The starting design was a 121-residue nanobody (VHH) against the flagellar biosynthesis protein FlgN from Neptuniibacter, and it could not be placed on that target with any confidence. All structures and outcomes here were predicted by a model, and none was tested experimentally.

Target sequence: MTEQQLTELNTLLEQGILLLESLNSIYDKELEALSSKDLDRLSDTTQEKMALLNRFHDFTLERVELLKSFGYNTEIGDYGLPDAVEENPSQRVTAEHYVVIKQHLKELQQKNKRNEQAIHRSQQNVTQLLAIVRGHKKQDQLYNKAGSSGLYKAQNRIGKA

Starting design: QVQLVESGGGLVQAGGSLRLSCAASGFTGRVWRMEWYRQAPGKEREGVARISSSGHGTRYADSVKGRFTISRDNAKNTVYLQMNSLKPEDTAVYYCNVEELRRGGTPDNYWGQGTQVTVSA

Predicted structure:
Amino acid sequence: MTEQQLTELNTLLEQGILLLESLNSIYDKELEALSSKDLDRLSDTTQEKMALLNRFHDFTLERVELLKSFGYNTEIGDYGLPDAVEENPSQRVTAEHYVVIKQHLKELQQKNKRNEQAIHRSQQNVTQLLAIVRGHKKQDQLYNKAGSSGLYKAQNRIGKA
Amino acid sequence: QVQLVESGGGLVQAGGSLRLSCAASGFTGRVWRMEWYRQAPGKEREGVARISSSGHGTRYADSVKGRFTISRDNAKNTVYLQMNSLKPEDTAVYYCNVEELRRGGTPDNYWGQGTQVTVSA
């Protein structure tokens, strides 16, 4: 891979890192909205999260297209240099960017699980309270999990990191 | 403050060519994707072409594929639309759109004032 090709790749990877930083922040805002039970904040946060996930998906496709234009075949979510290690300062920068990307993806997976657990706990608390007040079975659920479905799309790509 | 200045519009005969440019300035964050849109009288604004920050990811509306080419010069923060084989149905006001992403934020979109393209039969 030439110095020019590595420079172009590093520029794209830096933009992916910005998106991942924003995604990590939005997942924290989602937890805050869930904890406060503020439905307007949760709706706004969900819309922002879906926009960021869509843009991150575009980034994953751009990375594959860029590497293909350089003559390298790669898979979405396969974050690493395609060849055996050759000592090069630009390759070190690229390798460092991939480490940061994989770290952010791991953090996102943990935050997604955390937020799903918060949703599940809120559903159990509401269902249990309603069962006490109305005598309904604990298995009655009042909440769907639509808020977590967007991460499954990006998570197919995150899981390979 | 972000400013977008489109230029290169005008009157051209069918089959002719025009090159639009949009110079962007005033960013505090990272300029991400750049796009061209158009709006004909009485119609909704539609996407024409999109280019990624690297310049390698391009997408086009089906109606312009093979005739229009989007490119960018990142040193000048300028996006271009080369329009060849123009047809009367390409008559519209053409707008550039620039997306800016700040650390920890959501994307912001900025629009130019537009430049008129008129294609005579």

Residues were numbered sequentially along each chain, not by an antibody scheme. Each step was compared with the baseline, the best design up to that point.

## Step 1: S54T+T106P

The predicted interaction of the S54T+T106P variant gained strength over the starting design, making it the new baseline. A defined pose appeared, with T54 in CDR2 against target L12 and P106 in CDR3 against target E48. Threonine adds a methyl group suited to a leucine neighbour, and proline may have stiffened the loop, but their contributions could not be separated.

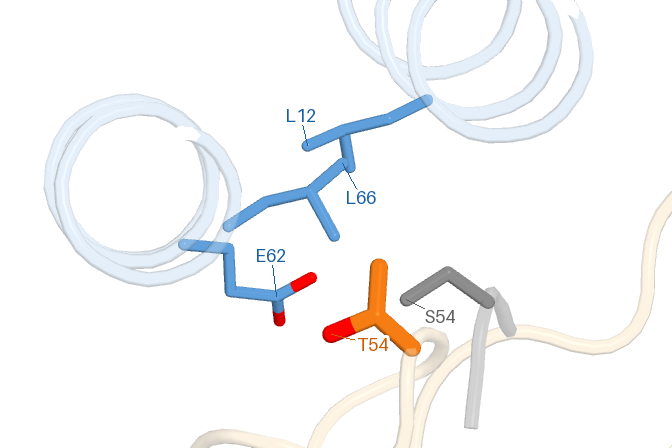
S54T with target L12, E62 and L66, showing the old side chain in gray, the new one in orange and the target residues in blue. Each close-up shows one of several predicted models, with close polar atoms joined by dashes; some don't hold up in repeat predictions, and the text doesn't count them.

## Step 2: T54V+E99T

Per the model, T54V+E99T probably impaired recognition of the target, and the pair was dropped. In the baseline, T54 touched target L12 and E99 formed a salt bridge with target R55, whereas the variant had no reliable placement. Losing either the hydroxyl at 54 or the negative charge at 99 could have been responsible.

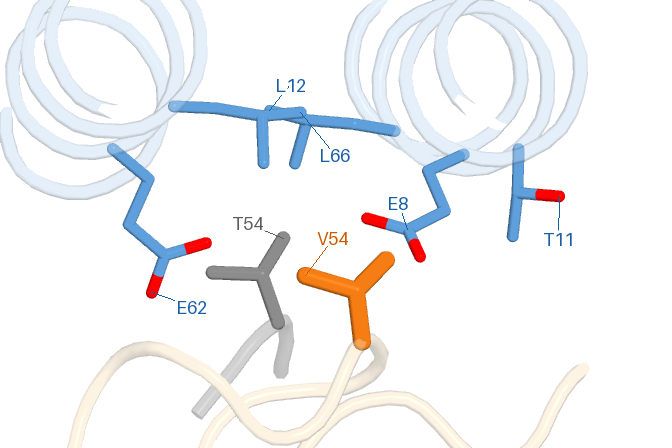
T54V with target E8, T11, L12, E62 and L66.

## Step 3: S53G+G104S

After S53G+G104S, modelled binding moved downward, so the baseline stayed. S53 had hydrogen-bonded to target Q15, and the G104 backbone to target S22. Both bonds disappeared, which plausibly explained the decline: G53 only grazed target Q15 and E62, and S104 hardly reached target S22 and S25.

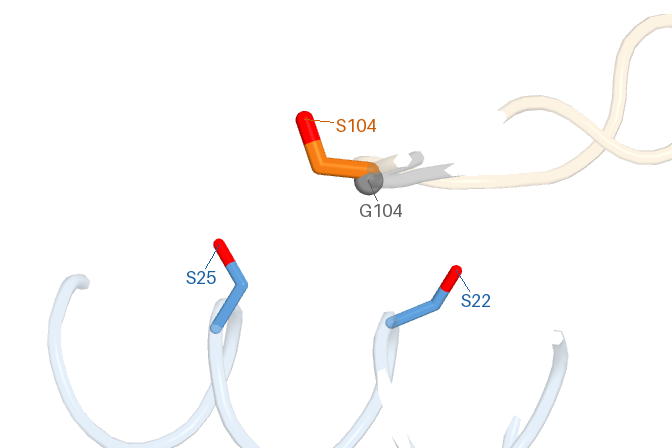
G104S with target S22 and S25.

## Step 4: R30Y+R50T

Introduced into this binder, R30Y+R50T was a roughly neutral change for predicted binding and was not kept. In CDR1, Y30 replaced the arginine's salt bridge to target E14 with a hydrogen bond and still lay against target Q15 and L18. R50 had only brushed target D58, and T50 made no consistent contact. Binder P107 also lost its packing against target L52, at no evident net cost.

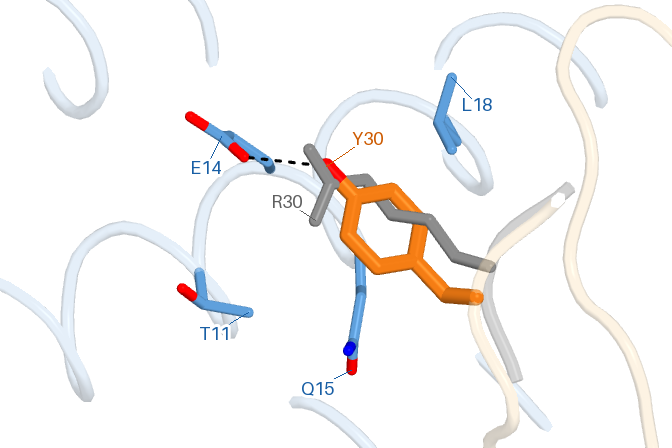
R30Y with target T11, E14, Q15 and L18.

## Step 5: R50S+R102S

R50S+R102S was predicted to make the binder neither tighter nor looser, and the baseline stood. R50 had been marginally in touch with target D58, and R102 with target S22. S50 had no steady partner, while S102 skimmed target L18 and S22. Neither arginine side chain appeared to contribute much.

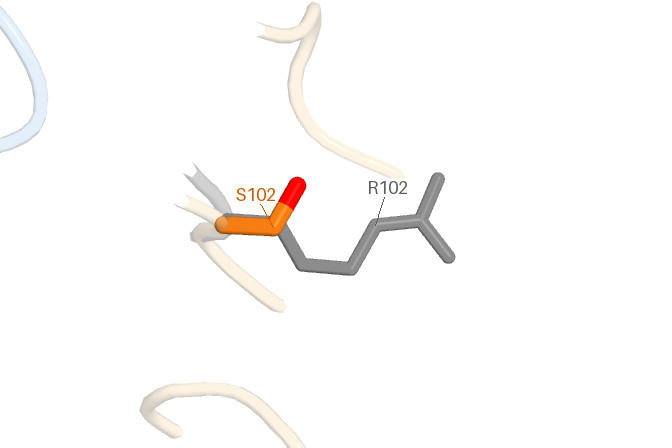
R102S, with no target residue near enough to draw.

## Step 6: S52V+G105E

Here S52V+G105E was examined. Computed binding was greatly diminished, and the variant was discarded. S52 had rested against target E62 and the G105 backbone had bonded to target S22, but the model could no longer settle on a pose. Valine may have been a poor neighbour for a carboxylate, or glutamate may have disturbed the CDR3 loop.

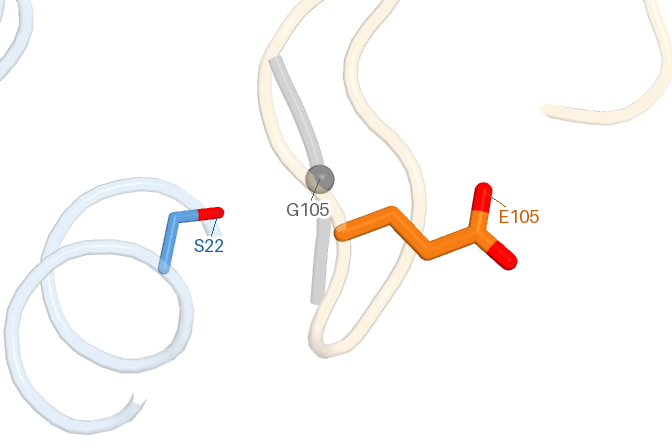
G105E with target S22.

## Step 7: S52T+T54H

The modelled interaction of the S52T+T54H variant lost strength against the baseline, which was retained. T52 still met target E62 and H54 still met target L12, as their predecessors had. Both side chains were bulkier, but the contacts did not explain the loss.

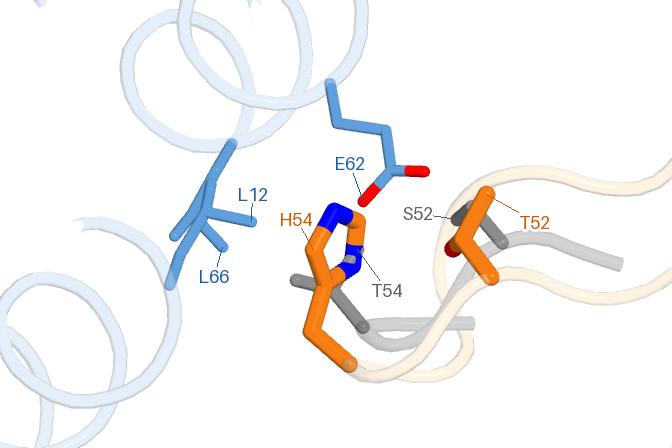
S52T+T54H with target L12, E62 and L66.

## Step 8: G105P

Per the model, G105P probably impaired recognition of the target, and it was set aside. The glycine backbone had hydrogen-bonded to target S22, and with proline the placement became uncertain. Proline lacks a backbone NH and restricts backbone angles, so this single mutation suggested that main-chain bonding or shape mattered at 105.

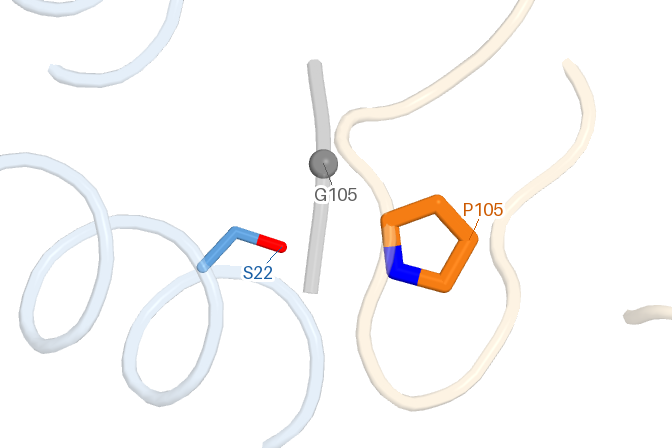
G105P with target S22.

## Step 9: L101N+G105A

After L101N+G105A, predicted binding moved sharply downward, leaving the baseline unchanged. L101 had lain against target Q15 and L19, and G105 had bonded to target S22. No dependable pose remained. A polar amide probably suited the target leucine poorly, although alanine at 105 may also have strained the loop.

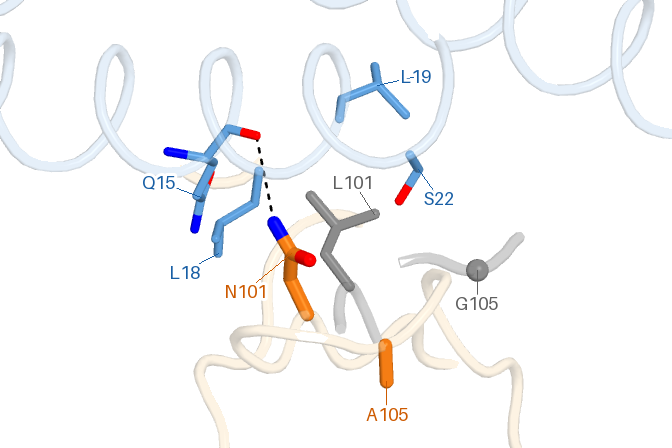
L101N+G105A with target Q15, L18, L19 and S22.

## Step 10: E99R+L101K

In this binder, E99R+L101K was a major setback for computed binding and was not carried forward. The variant had no well-defined position on the target. E99R put a positive charge where an acid had paired with target R55, and L101K put another where leucine had covered target Q15 and L19. Charge repulsion and the cost of burying lysine were both plausible causes.

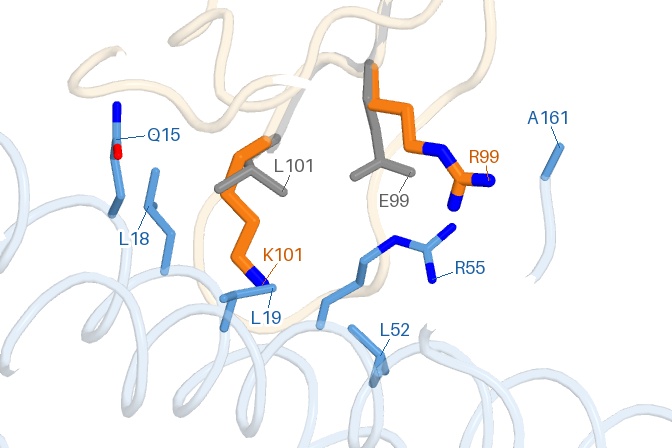
E99R+L101K laid onto the earlier design's pose, with target Q15, L18, L19, L52, R55 and A161.

## Step 11: G105N+P107I

G105N+P107I was predicted to make a far tighter binder, which became the baseline. N105 preserved the backbone hydrogen bond to target S22. I107 kept the proline's contacts with target L52 and R55 and also reached target A51, while binder L101 lost contact with target Q15.

Isoleucine may have filled this largely nonpolar patch better. Asparagine readily adopts backbone angles otherwise typical of glycine, which might explain why it was accommodated when variants with glutamate, proline or alanine were not. Neither mutation was tested alone.

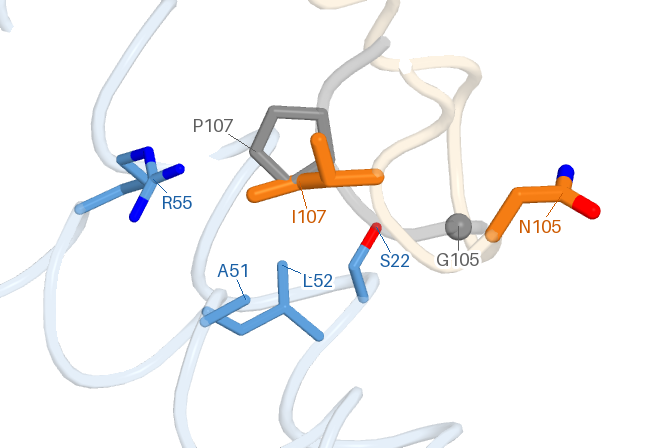
G105N+P107I with target S22, A51, L52 and R55.

## Step 12: S52N+G104Q

When S52N+G104Q was examined, modelled binding was greatly diminished, and the baseline held. N52 kept the serine's hydrogen bond to target E62 and added packing there. Q104 leaned on target E21 and S25 but lacked the glycine's backbone bonds to target S22 and S25. The pose shifted, bringing binder H56 onto target L66 and taking binder I107 off target A51. The new packing apparently did not make up for the lost contacts.

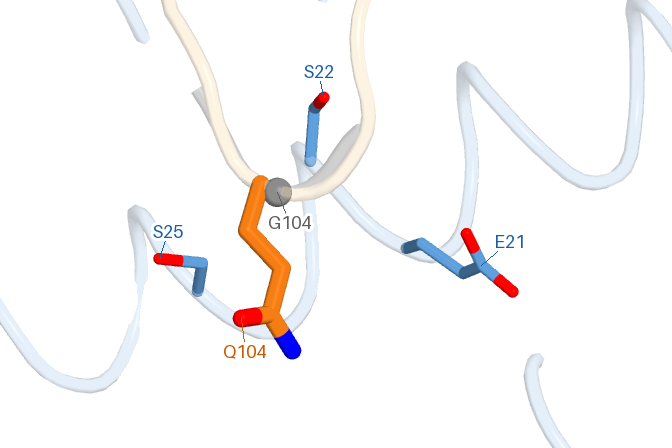
G104Q with target E21, S22 and S25.

## Step 13: L101A+R103H

The predicted interaction of the L101A+R103H variant lost much of its strength, and the pair was rejected. In the baseline, L101 sat on target L18 and L19, while R103 lay along target L18 and E21 and formed a salt bridge with the latter. The variant could not be placed reliably. Alanine offers less nonpolar surface and histidine is mostly uncharged, so either could have contributed.

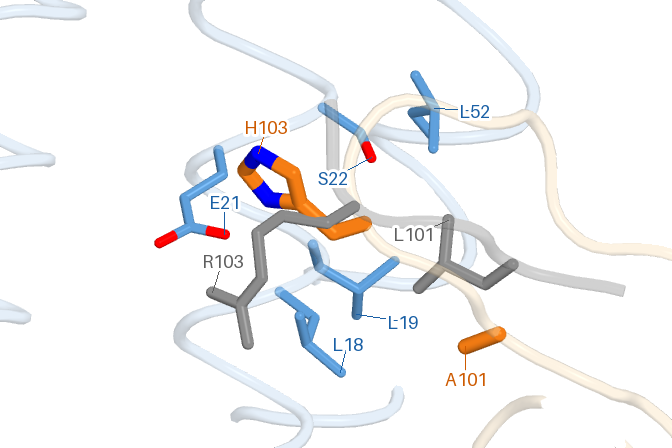
L101A+R103H with target L18, L19, E21, S22 and L52.

## Step 14: R103W+P106R

Per the model, R103W+P106R probably impaired recognition severely, so the baseline remained. No clear binding mode emerged. Tryptophan could not reproduce the salt bridge from R103 to target E21. Arginine might have complemented target E48, which P106 had touched, but removing the proline may also have loosened the loop.

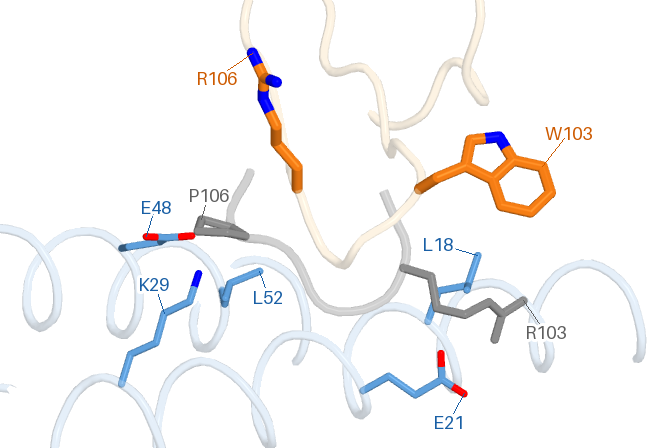
R103W+P106R with target L18, E21, K29, E48 and L52.

## Step 15: G104S+P106T

After G104S+P106T, computed binding moved far downward, and the variant was dropped. G104 had bonded through its backbone to target S22 and S25, and P106 had rested on target E48. The pose was now unresolved, as in the starting design, which also carried T106. That fitted a role for proline, though G104S had also been part of an earlier loss.

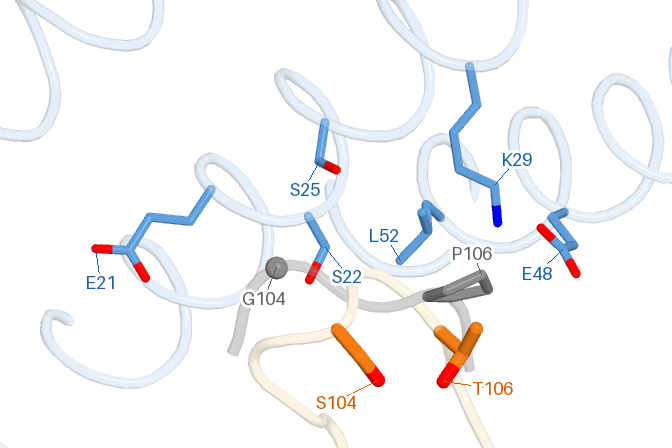
G104S+P106T with target E21, S22, S25, K29, E48 and L52.

## Step 16: L101I+G104L

Introduced into the baseline, L101I+G104L was a large setback for predicted binding and was not kept. I101 retained the contacts with target L18 and L19. L104 touched target E21 and kept the backbone bond to target S22, but not the one to S25. Binder T54 regained target L12, while N105 lost its bond to target S22 and I107 left target A51. A side chain at 104 may have displaced the loop, although an effect of I101 was not excluded.

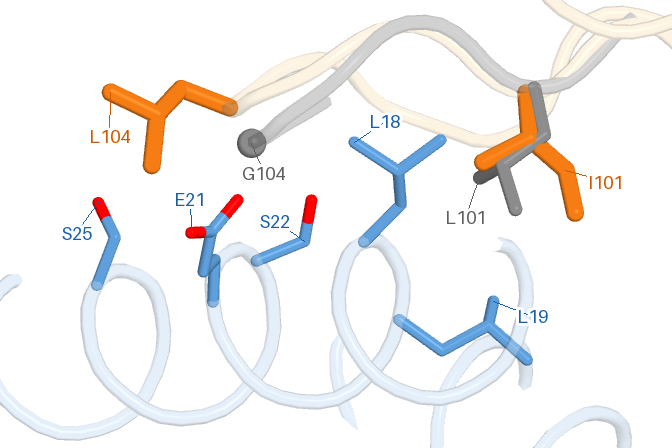
L101I+G104L, with the old binder laid onto the new pose, beside target L18, L19, E21, S22 and S25.

## Step 17: R30S

R30S was predicted to make the binder far tighter, and the variant became the baseline. R30 had simply pressed against target Q15, whereas S30 hydrogen-bonded to it. Binder T54, H56 and L101 gained contacts with target L12, L66 and Q15 respectively, while binder R103 lost target L18. The gain belonged to this mutation alone, and the short polar side chain may have let the loops seat more closely.

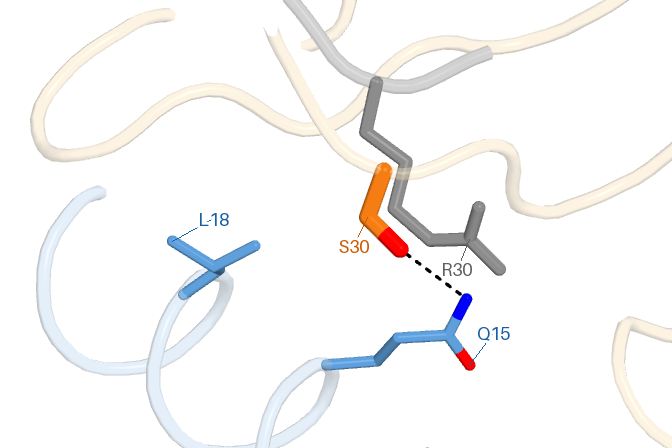
R30S with target Q15 and L18.

## Step 18: L101R+R102K

Here L101R+R102K was examined. Modelled binding was greatly diminished, and the baseline was retained. L101 had covered target Q15, L18 and L19, and the R102 backbone had bonded to target S22, but the variant found no convincing pose. Since serine had earlier been tolerated at 102, a charge beside the target leucines seemed the likelier cause.

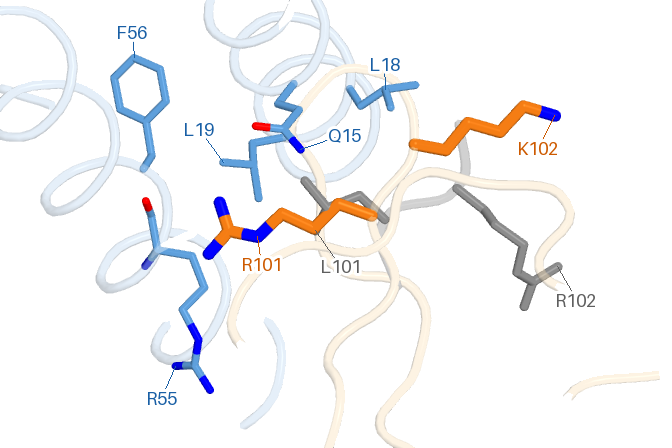
L101R+R102K laid onto the earlier design's pose, with target Q15, L18, L19, R55 and F56.

## The resulting design

The best design carried R30S+S54T+G105N+T106P+P107I. It was predicted to bind far better than the start, with a confidently modelled interface on a helical surface of FlgN.

Final design: QVQLVESGGGLVQAGGSLRLSCAASGFTGSVWRMEWYRQAPGKEREGVARISSTGHGTRYADSVKGRFTISRDNAKNTVYLQMNSLKPEDTAVYYCNVEELRRGNPIDNYWGQGTQVTVSA

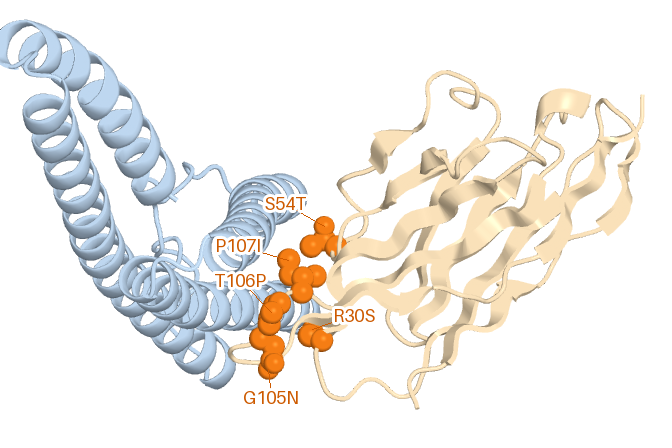
The whole final complex, with the target in pale blue, the binder in pale orange and side chains differing from the start as orange spheres.

The predictions favored nonpolar packing bordered by complementary charges. Binder L101 covered target L18 and L19, and I107 covered target A51 and L52. Binder W32, never mutated, lay among target L12, Q15, L19, R55 and F59. An acid at binder 99 paired with target R55, arginine at 103 with target E21, and the untested R33 with target D58.

They also favored small polar side chains in CDR1 and CDR2, with binder S30 and S53 bonding to target Q15, and S52 and T54 to target E62. In CDR3, the backbone of residues 102, 104 and 105 engaged target S22, and the loop did best with glycine at 104, asparagine at 105 and proline at 106. The arginine side chains at 50 and 102 seemed dispensable.

The changes to avoid were replacing L101, especially with a charged or polar residue, removing the charges at 99 or 103, adding a side chain at 104, placing proline at 105, and enlarging S52. Apart from G105P, these cautions were inferred from paired mutations.